The target was the bacterial septation protein SpoVG: MNISEIRITLRDDNKLKGFASITIDNAFVIRGLKVIEGASGLFIAMPSRKRRDGTFQDIAHPINVETRELMERQVIAAYRKELQRVESGEIPPPERQGSFGGGNGDSVMEERF

The starting binder was a nanobody, numbered sequentially along its chain: DVQLVESGGGLVNPGGSLRLSCAASGRTFSTLSMGWFRQAPGKEREFVVAISSGGSIYDAVSLEGRFTISRDNAKNTVYLQINSLRPEDTAVYYCASVDSDLGDALRSRSAYDYWGQGTLVTVSS

In silico complex, binder last:
């Protein structure tokens, strides 16, 4: 498996640092990955959907440790590169989200309509 | 800093029910997302259920809806209602919090900054 492209959308938030999409072998895209500042550093949350029974299920996820670690390293590296582009003035910084609390861009209700 | 204190654990019969409580202090409770995790002996800590600061609920698929989270902002407390208890539910139950609405990422233990000491639930065999 080869991750051929990673796109990062940065956020101005202390915990939810951004969103990512990954393209596999120039042929298949997974969207809605989250870049999160966890207790022990950055980690990547996989996209999920809310099922009719109220539970959440990953839409896509790595099925082995080696793939998970490789994907996380590459997505985190892309995030840091995008952050450097903002800090250097190459691209504009993300807009301030302006509010605390619920409904941050990950609302399953909005995405499941 | 946030301090979390779980209570309500104990010995219960199979098929019974139990309510756990987690009292939070140290920050504005309404901005906290809260989660419940459990750890059986020799196992890794696993996700049970979470409620975001905005009130959205995230359940573990494998627990078949037997675990219900609720929060009372006036009492700075989150609750875990456990129904249809089984021997495999025997574990130390942990409350956790993070001052952000992380949505479905609240299913990951890595999302949480603060943890309680845990309360033991034992389901007799």
């Amino acid at each position: 498996m080869n991750i051929s492209e990673i796109r990062i959308t940065l956020r101005d938030d202390n915990k939810l640092k951004g969103f990512a999409s990954i393209t596999i072998d120039n042929a298949f895209v997974i969207r809605g990955l989250k870049v999160i500042e966890g207790a022990s550093g950055l980690f990547i949350a996989m996209p999920s959907r809310k099922r009719r029974d109220g539970t959440f299920q990953d839409i896509a996820h790595p099925i082995n440790v080696e793939t998970r670690e490789l994907m996380e390293r590459q997505v985190i590296a892309a995030y840091r590169k995008e952050l450097q582009r903002v800090e250097s003035g190459e691209i504009p910084p993300p807009e301030r989200q302006g509010s605390f609390g619920g409904g941050n861009g990950d609302s399953v209700m909005e995405e499941r309509f | 800093d946030v301090q979390l204190v779980e209570s309500g654990g104990g010995l219960v019969n199979p098929g019974g029910s139990l309510r756990l409580s987690c009292a939070a202090s140290g920050r504005t409770f309404s901005t906290l997302s809260m989660g419940w995790f459990r750890q059986a002996p020799g196992k890794e800590r696993e996700f049970v259920v979470a409620i975001s600061s905005g009130g959205s609920i995230y359940d573990a698929v494998s627990l078949e809806g037997r675990f219900t989270i609720s929060r009372d902002n006036a009492k700075n407390t989150v609750y875990l209602q456990i129904n249809s208890l089984r021997p495999e539910d025997t574990a130390v139950y942990y409350c956790a919090s993070v001052d952000s609405d992380l949505g479905d990422a609240l299913r990951s233990r890595s999302a949480y900054d603060y943890w309680g000491q845990g309360t033991l639930v034992t389901v007799s065999s």

No experiment stands behind these structures or outcomes; all were computed predictions.

The first candidate put isoleucine in place of Gly54 in CDR2 and asparagine in place of Asp101 in CDR3. Gly54 had no steady contact, and Asp101 only brushed the target's Gly101, Gly103 and Asn104. The predicted interaction lost strength against the parent sequence. No reliable pose emerged, and such faint contacts did not explain why.

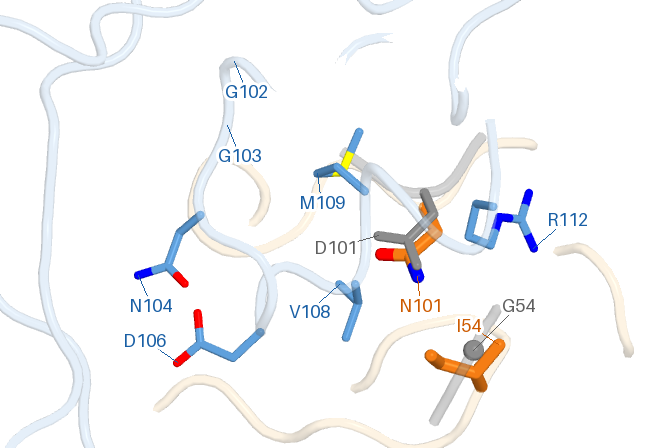
Isoleucine in place of Gly54 and asparagine in place of Asp101 near the target's Gly103, Asn104 and Asp106, with old side chains gray, new ones orange and target residues blue. Each close-up shows one of several predicted models, with close polar atoms joined by dashes; the description keeps to bonds found in a majority of the models.

Next came valine in place of Gly103 and glycine in place of Ser108, both in CDR3. Gly103 had grazed the target's Lys34 and Asp106, while Ser108 rested on its Phe43. Against the parent sequence, the pair was predicted to make a poorer binder. Its placement was uncertain; valine may have strained the loop, or glycine given up useful packing.

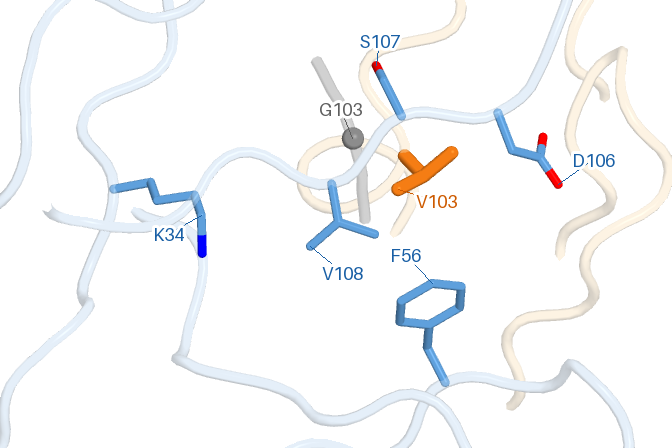
Valine in place of Gly103, near the target's Lys34, Phe56 and Asp106.

Further along CDR3, we had alanine in place of Ser110 and valine in place of Ala111. Ser110 had touched the target's Phe43 and hydrogen-bonded to its Ala39, backbone to backbone; Ala111 skimmed its Lys15 and Phe43. With these edits, the modelled binder held the target less firmly and found no convincing pose. Alanine could still make a backbone bond, so crowding by valine was one possibility.

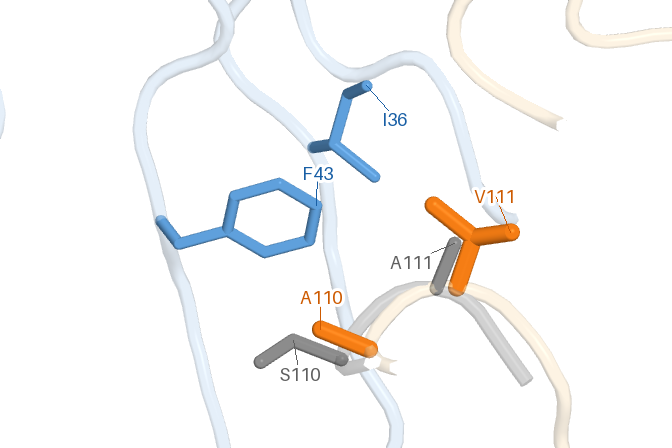
Alanine in place of Ser110 and valine in place of Ala111, near the target's Ile36 and Phe43.

Another candidate carried tyrosine in place of Gly103 and isoleucine in place of Asp104. Beside the lightly engaged glycine, Asp104 had formed a salt bridge with the target's Lys34, hydrogen-bonded to its Ser48 and leaned on its Phe56. Its backbone bonded to the target's Asp106, bringing like charges close. This binder was expected to bind less avidly than the parent sequence. No pose was trustworthy, perhaps because hydrophobic bulk had entered a polar site.

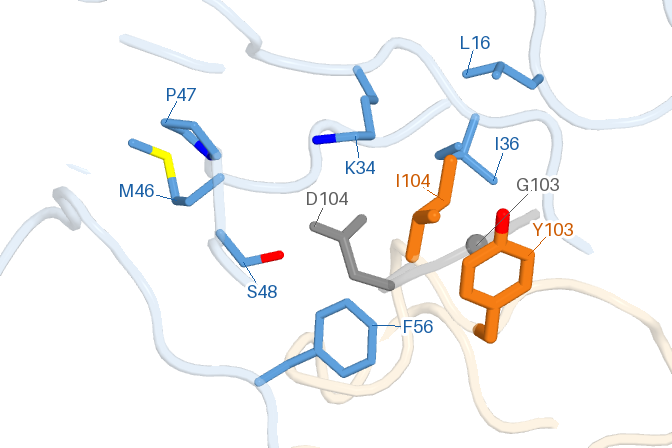
Tyrosine in place of Gly103 and isoleucine in place of Asp104, near the target's Lys34, Ser48 and Phe56.

Then came glutamine in place of Ala105, a CDR3 residue just within reach of the target's Lys34, Ile36 and Ala45. Under this edit, predicted binding was worse. The binder had no settled position, suggesting little room there for a longer side chain.

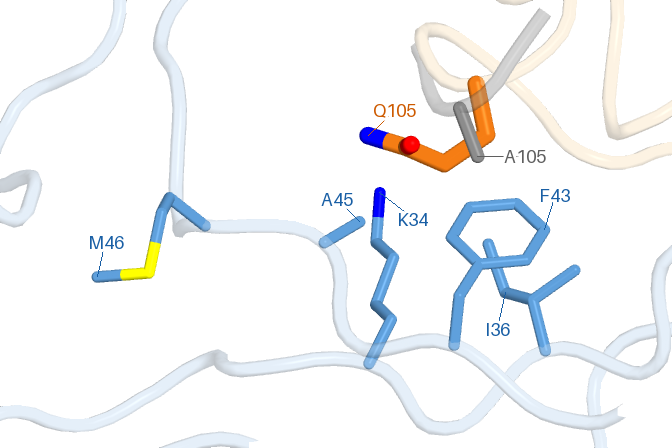
Glutamine in place of Ala105, near the target's Lys34, Ile36 and Ala45.

We turned to asparagine in place of Arg107 and glutamate in place of Asp113, in CDR3. Arg107 had lain against the target's Phe56, hydrogen-bonded to its Ser48 and paired with its Asp58; Asp113 formed a salt bridge with its Lys15. The computed interaction weakened relative to the parent sequence, with no dependable pose. Glutamate preserved a charge whereas asparagine gave up both charge and reach, making it the likelier, though unproven, cause.

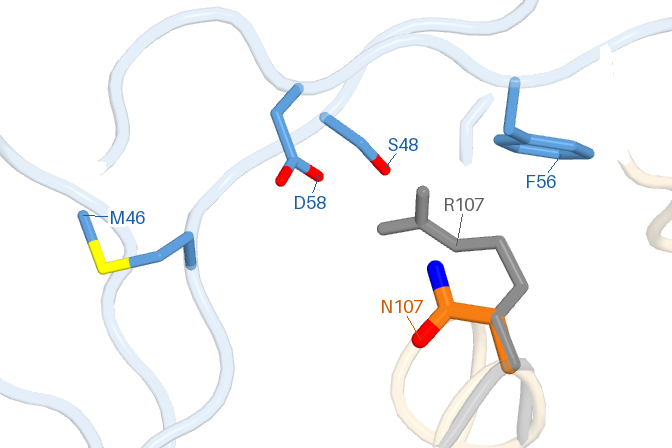
Asparagine in place of Arg107, laid onto the parent's pose near the target's Ser48, Phe56 and Asp58.

The next edit was leucine in place of Ala111, the residue skimming the target's Lys15 and Phe43. It was predicted to leave a poorer binder than the parent sequence. The pose was again unresolved. Together with the earlier valine, this suggested that a light contact need not mean spare room.

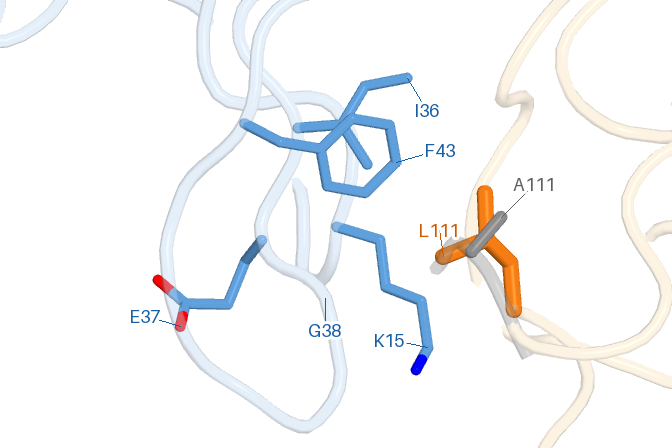
Leucine in place of Ala111, near the target's Lys15, Ile36 and Phe43.

Phenylalanine in place of Tyr58, in CDR2, then accompanied asparagine in place of Asp101. Tyr58 had packed against the target's Phe56, while Asp101 brushed its glycine-rich loop. With these edits, the modelled binder held the target about as firmly, and the parent sequence stayed. The pose shifted: the binder's Phe58 kept the ring contact, its Asn101 grazed the target's Asp106, and its Leu102 reached the target's Ile36. Asparagine thus seemed tolerable, casting suspicion on the first candidate's isoleucine.

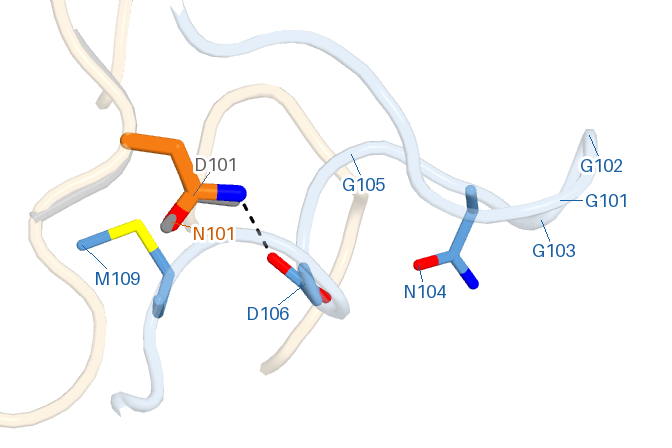
Asparagine in place of Asp101, near the target's Gly103, Asn104 and Asp106.

Back in CDR3 came methionine in place of Leu102 and leucine in place of Ala105. Leu102 had nestled against the target's Lys15 and Leu16, its backbone bonded to the target's Lys34; Ala105 lay lightly by the target's Ile36. This candidate was expected to bind less avidly than the parent sequence, and could not be placed reliably. Crowding at position 105 would fit the glutamine result, though methionine may have contributed.

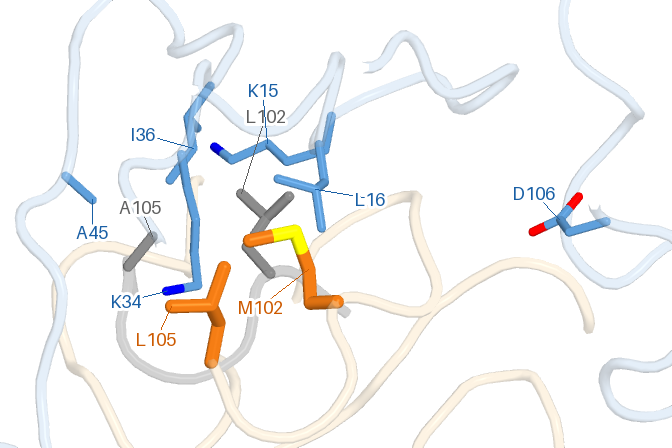
Methionine in place of Leu102 and leucine in place of Ala105, near the target's Lys15, Leu16 and Ile36.

Next we had asparagine in place of Asp104 and lysine in place of Ser110. The aspartate had sat between the target's Lys34 and like-charged Asp106, and the serine by its Ala39 and Phe43. Under these edits, predicted binding was better, and the candidate became the parent sequence.

The binder's Asn104 hydrogen-bonded to the target's Lys34 and Met46 backbone. Lys110 kept the serine's contacts and added a salt bridge to the target's Glu72. The binder's Asp101 also bonded to the target's Asn104, and its Leu102 and Ala105 met the target's Ile36, although Arg107 lost its bond to the target's Ser48. Relief of charge repulsion plausibly helped, but neither edit was tested alone.

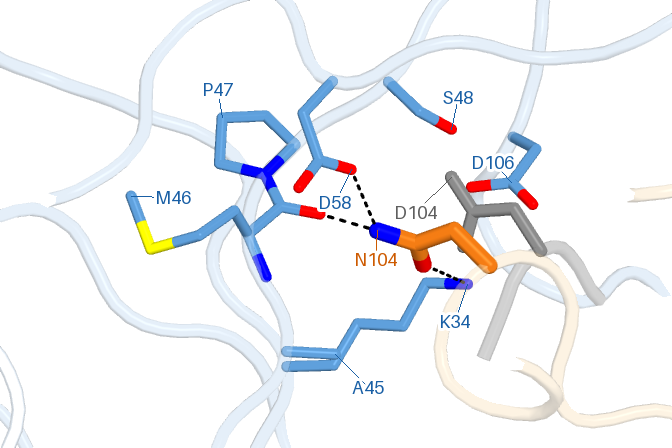
Asparagine in place of Asp104, near the target's Lys34, Met46, Ser48 and Asp106.

On that background came glutamine in place of Asp59, a CDR2 residue then forming a salt bridge with the target's Arg51. The predicted interaction gained strength over the parent sequence, and the edit was carried forward. Gln59 rested on the target's Thr55 instead. Why that trade helped was unclear, though an exposed salt bridge can be worth little in water.

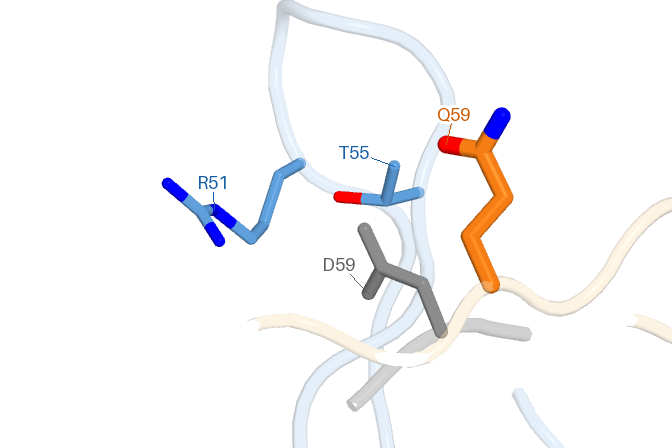
Glutamine in place of Asp59, near the target's Arg51 and Thr55.

Then came serine in place of the binder's Asn104, which had hydrogen-bonded to the target's Lys34, Asp58 and Met46 backbone and packed against its Ser48. Against the parent sequence, this was predicted to leave a poorer binder. Serine bonded to the target's Lys34 and Asp106 but lost Met46, Ser48 and Asp58, probably because it was too short to span the site.

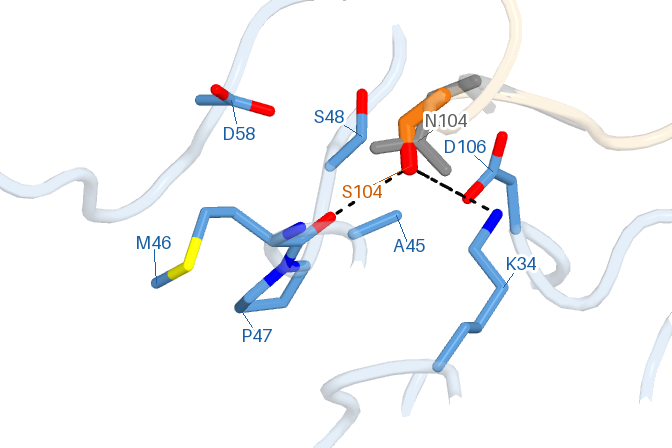
Serine in place of Asn104, near the target's Lys34, Met46, Ser48 and Asp58.

Another candidate combined glutamate in place of Tyr58 with valine in place of Gly103. Tyr58 had lain on the target's Phe56 and by now hydrogen-bonded to its Asn104 and Asp106; Gly103 made only glancing contacts nearby. With these edits, the modelled binder held the target far less firmly and lacked a credible pose. Glutamate removed a ring and may have repelled the target's Asp106, but valine had also appeared in an earlier setback.

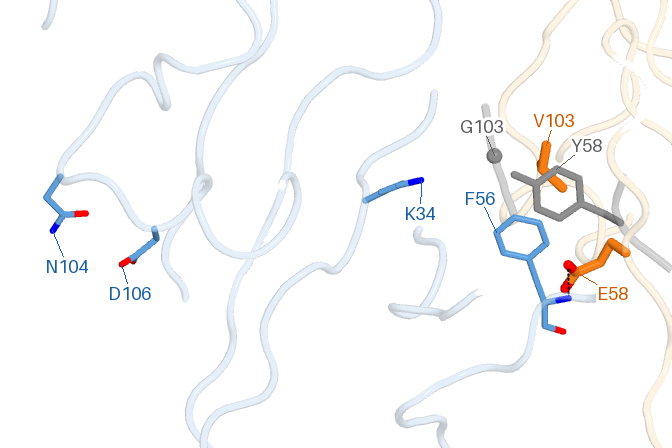
Glutamate in place of Tyr58 and valine in place of Gly103, near the target's Phe56, Asn104 and Asp106.

We moved to isoleucine in place of Ser56 in CDR2 and histidine in place of Tyr112 in CDR3. Ser56 had touched the target's Phe56, and Tyr112 grazed its Ala39. This binder was expected to bind more avidly than the parent sequence, and replaced it. Both contacts persisted, while the binder's framework Val61 gained the target's Thr55 and its Ala105 left the target's Phe43. Isoleucine's hydrophobic surface may have suited the ring better, though histidine's share was unknown.

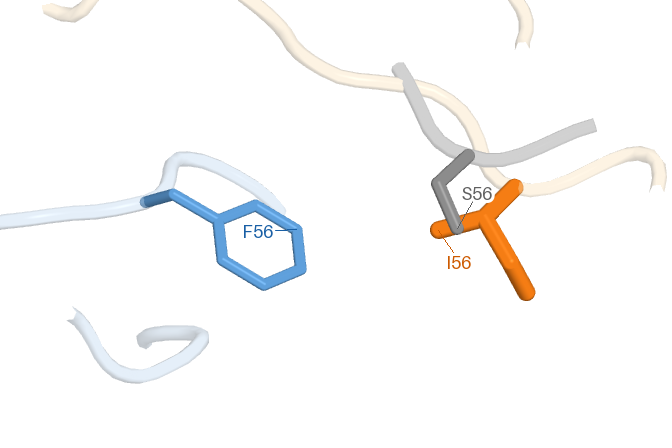
Isoleucine in place of Ser56, beside the target's Phe56.

Next were leucine in place of Arg107 and isoleucine in place of Ser108. Arg107 had engaged the ring and backbone of the target's Phe56 and paired with its Asp58; Ser108 rested on its Phe43. Under these edits, predicted binding was far worse, with no clear pose. Leucine could not replace arginine's polar bonds, and isoleucine may have been too bulky.

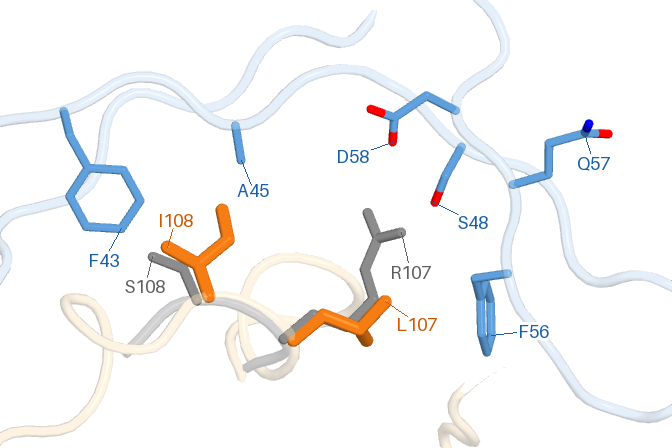
Leucine in place of Arg107 and isoleucine in place of Ser108, near the target's Phe43, Phe56 and Asp58.

Then came arginine in place of the binder's Asn104 and aspartate in place of Ser108. The asparagine had bonded to the target's Lys34, Ser48 and Met46 backbone, and the serine lay against its Phe43. The computed interaction lost much of the parent sequence's strength, and no pose was convincing. Arginine may have crowded and repelled the target's Lys34, while aspartate would have pressed a charge against an aromatic ring.

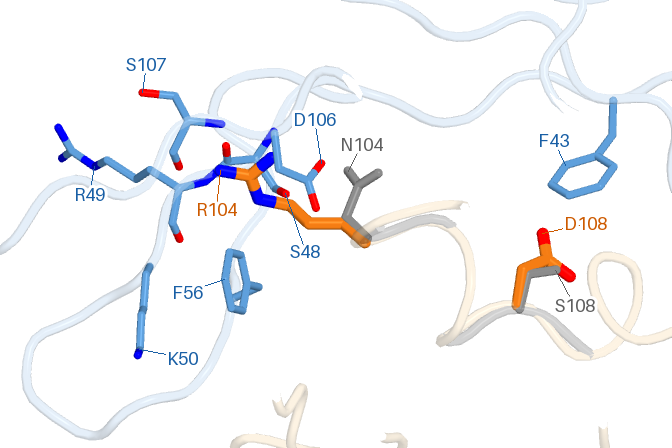
Arginine in place of Asn104 and aspartate in place of Ser108, laid onto the parent's pose near the target's Phe43, Ser48 and Asp106.

The best design overall carried Ile56, Gln59, Asn104, Lys110 and His112. It was predicted to bind far better than the starting nanobody, although its modelled interface was only moderately certain and no longer showed Gln59 on the target's Thr55 or Lys110 paired with its Glu72.

Its sequence was: DVQLVESGGGLVNPGGSLRLSCAASGRTFSTLSMGWFRQAPGKEREFVVAISSGGIIYQAVSLEGRFTISRDNAKNTVYLQINSLRPEDTAVYYCASVDSDLGNALRSRKAHDYWGQGTLVTVSS

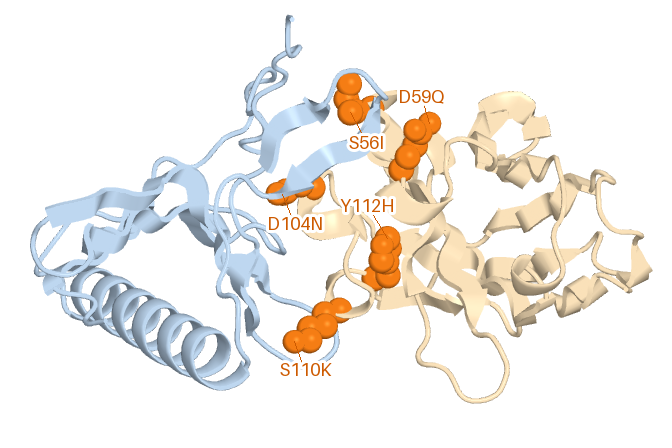
The whole final complex, with the target pale blue, the binder pale orange and side chains that differ from the start as orange spheres.

So what did this target want? The predictions favored an interface carried mainly by CDR3, with a neutral amide at binder position 104 among the target's Lys34, Met46 and Ser48. They favored keeping the binder's Leu102 against the target's Lys15, Leu16 and Ile36, its Arg107 paired with the target's Asp58, and its Asp113 with the target's Lys15. Lysine at binder position 110 preserved the backbone bond to the target's Ala39. In CDR2, a hydrophobic residue at 56 and an aromatic one at 58 suited the target's Phe56, and glutamine was preferred to aspartate at 59.

The predictions argued against enlarging the binder's Ala105 or Ala111, or shortening its Asn104. Less certainly, since these edits came in pairs, they discouraged replacing its Gly54, Gly103, Arg107 or Ser108, or putting an acid at 58 or a bulky side chain at 104.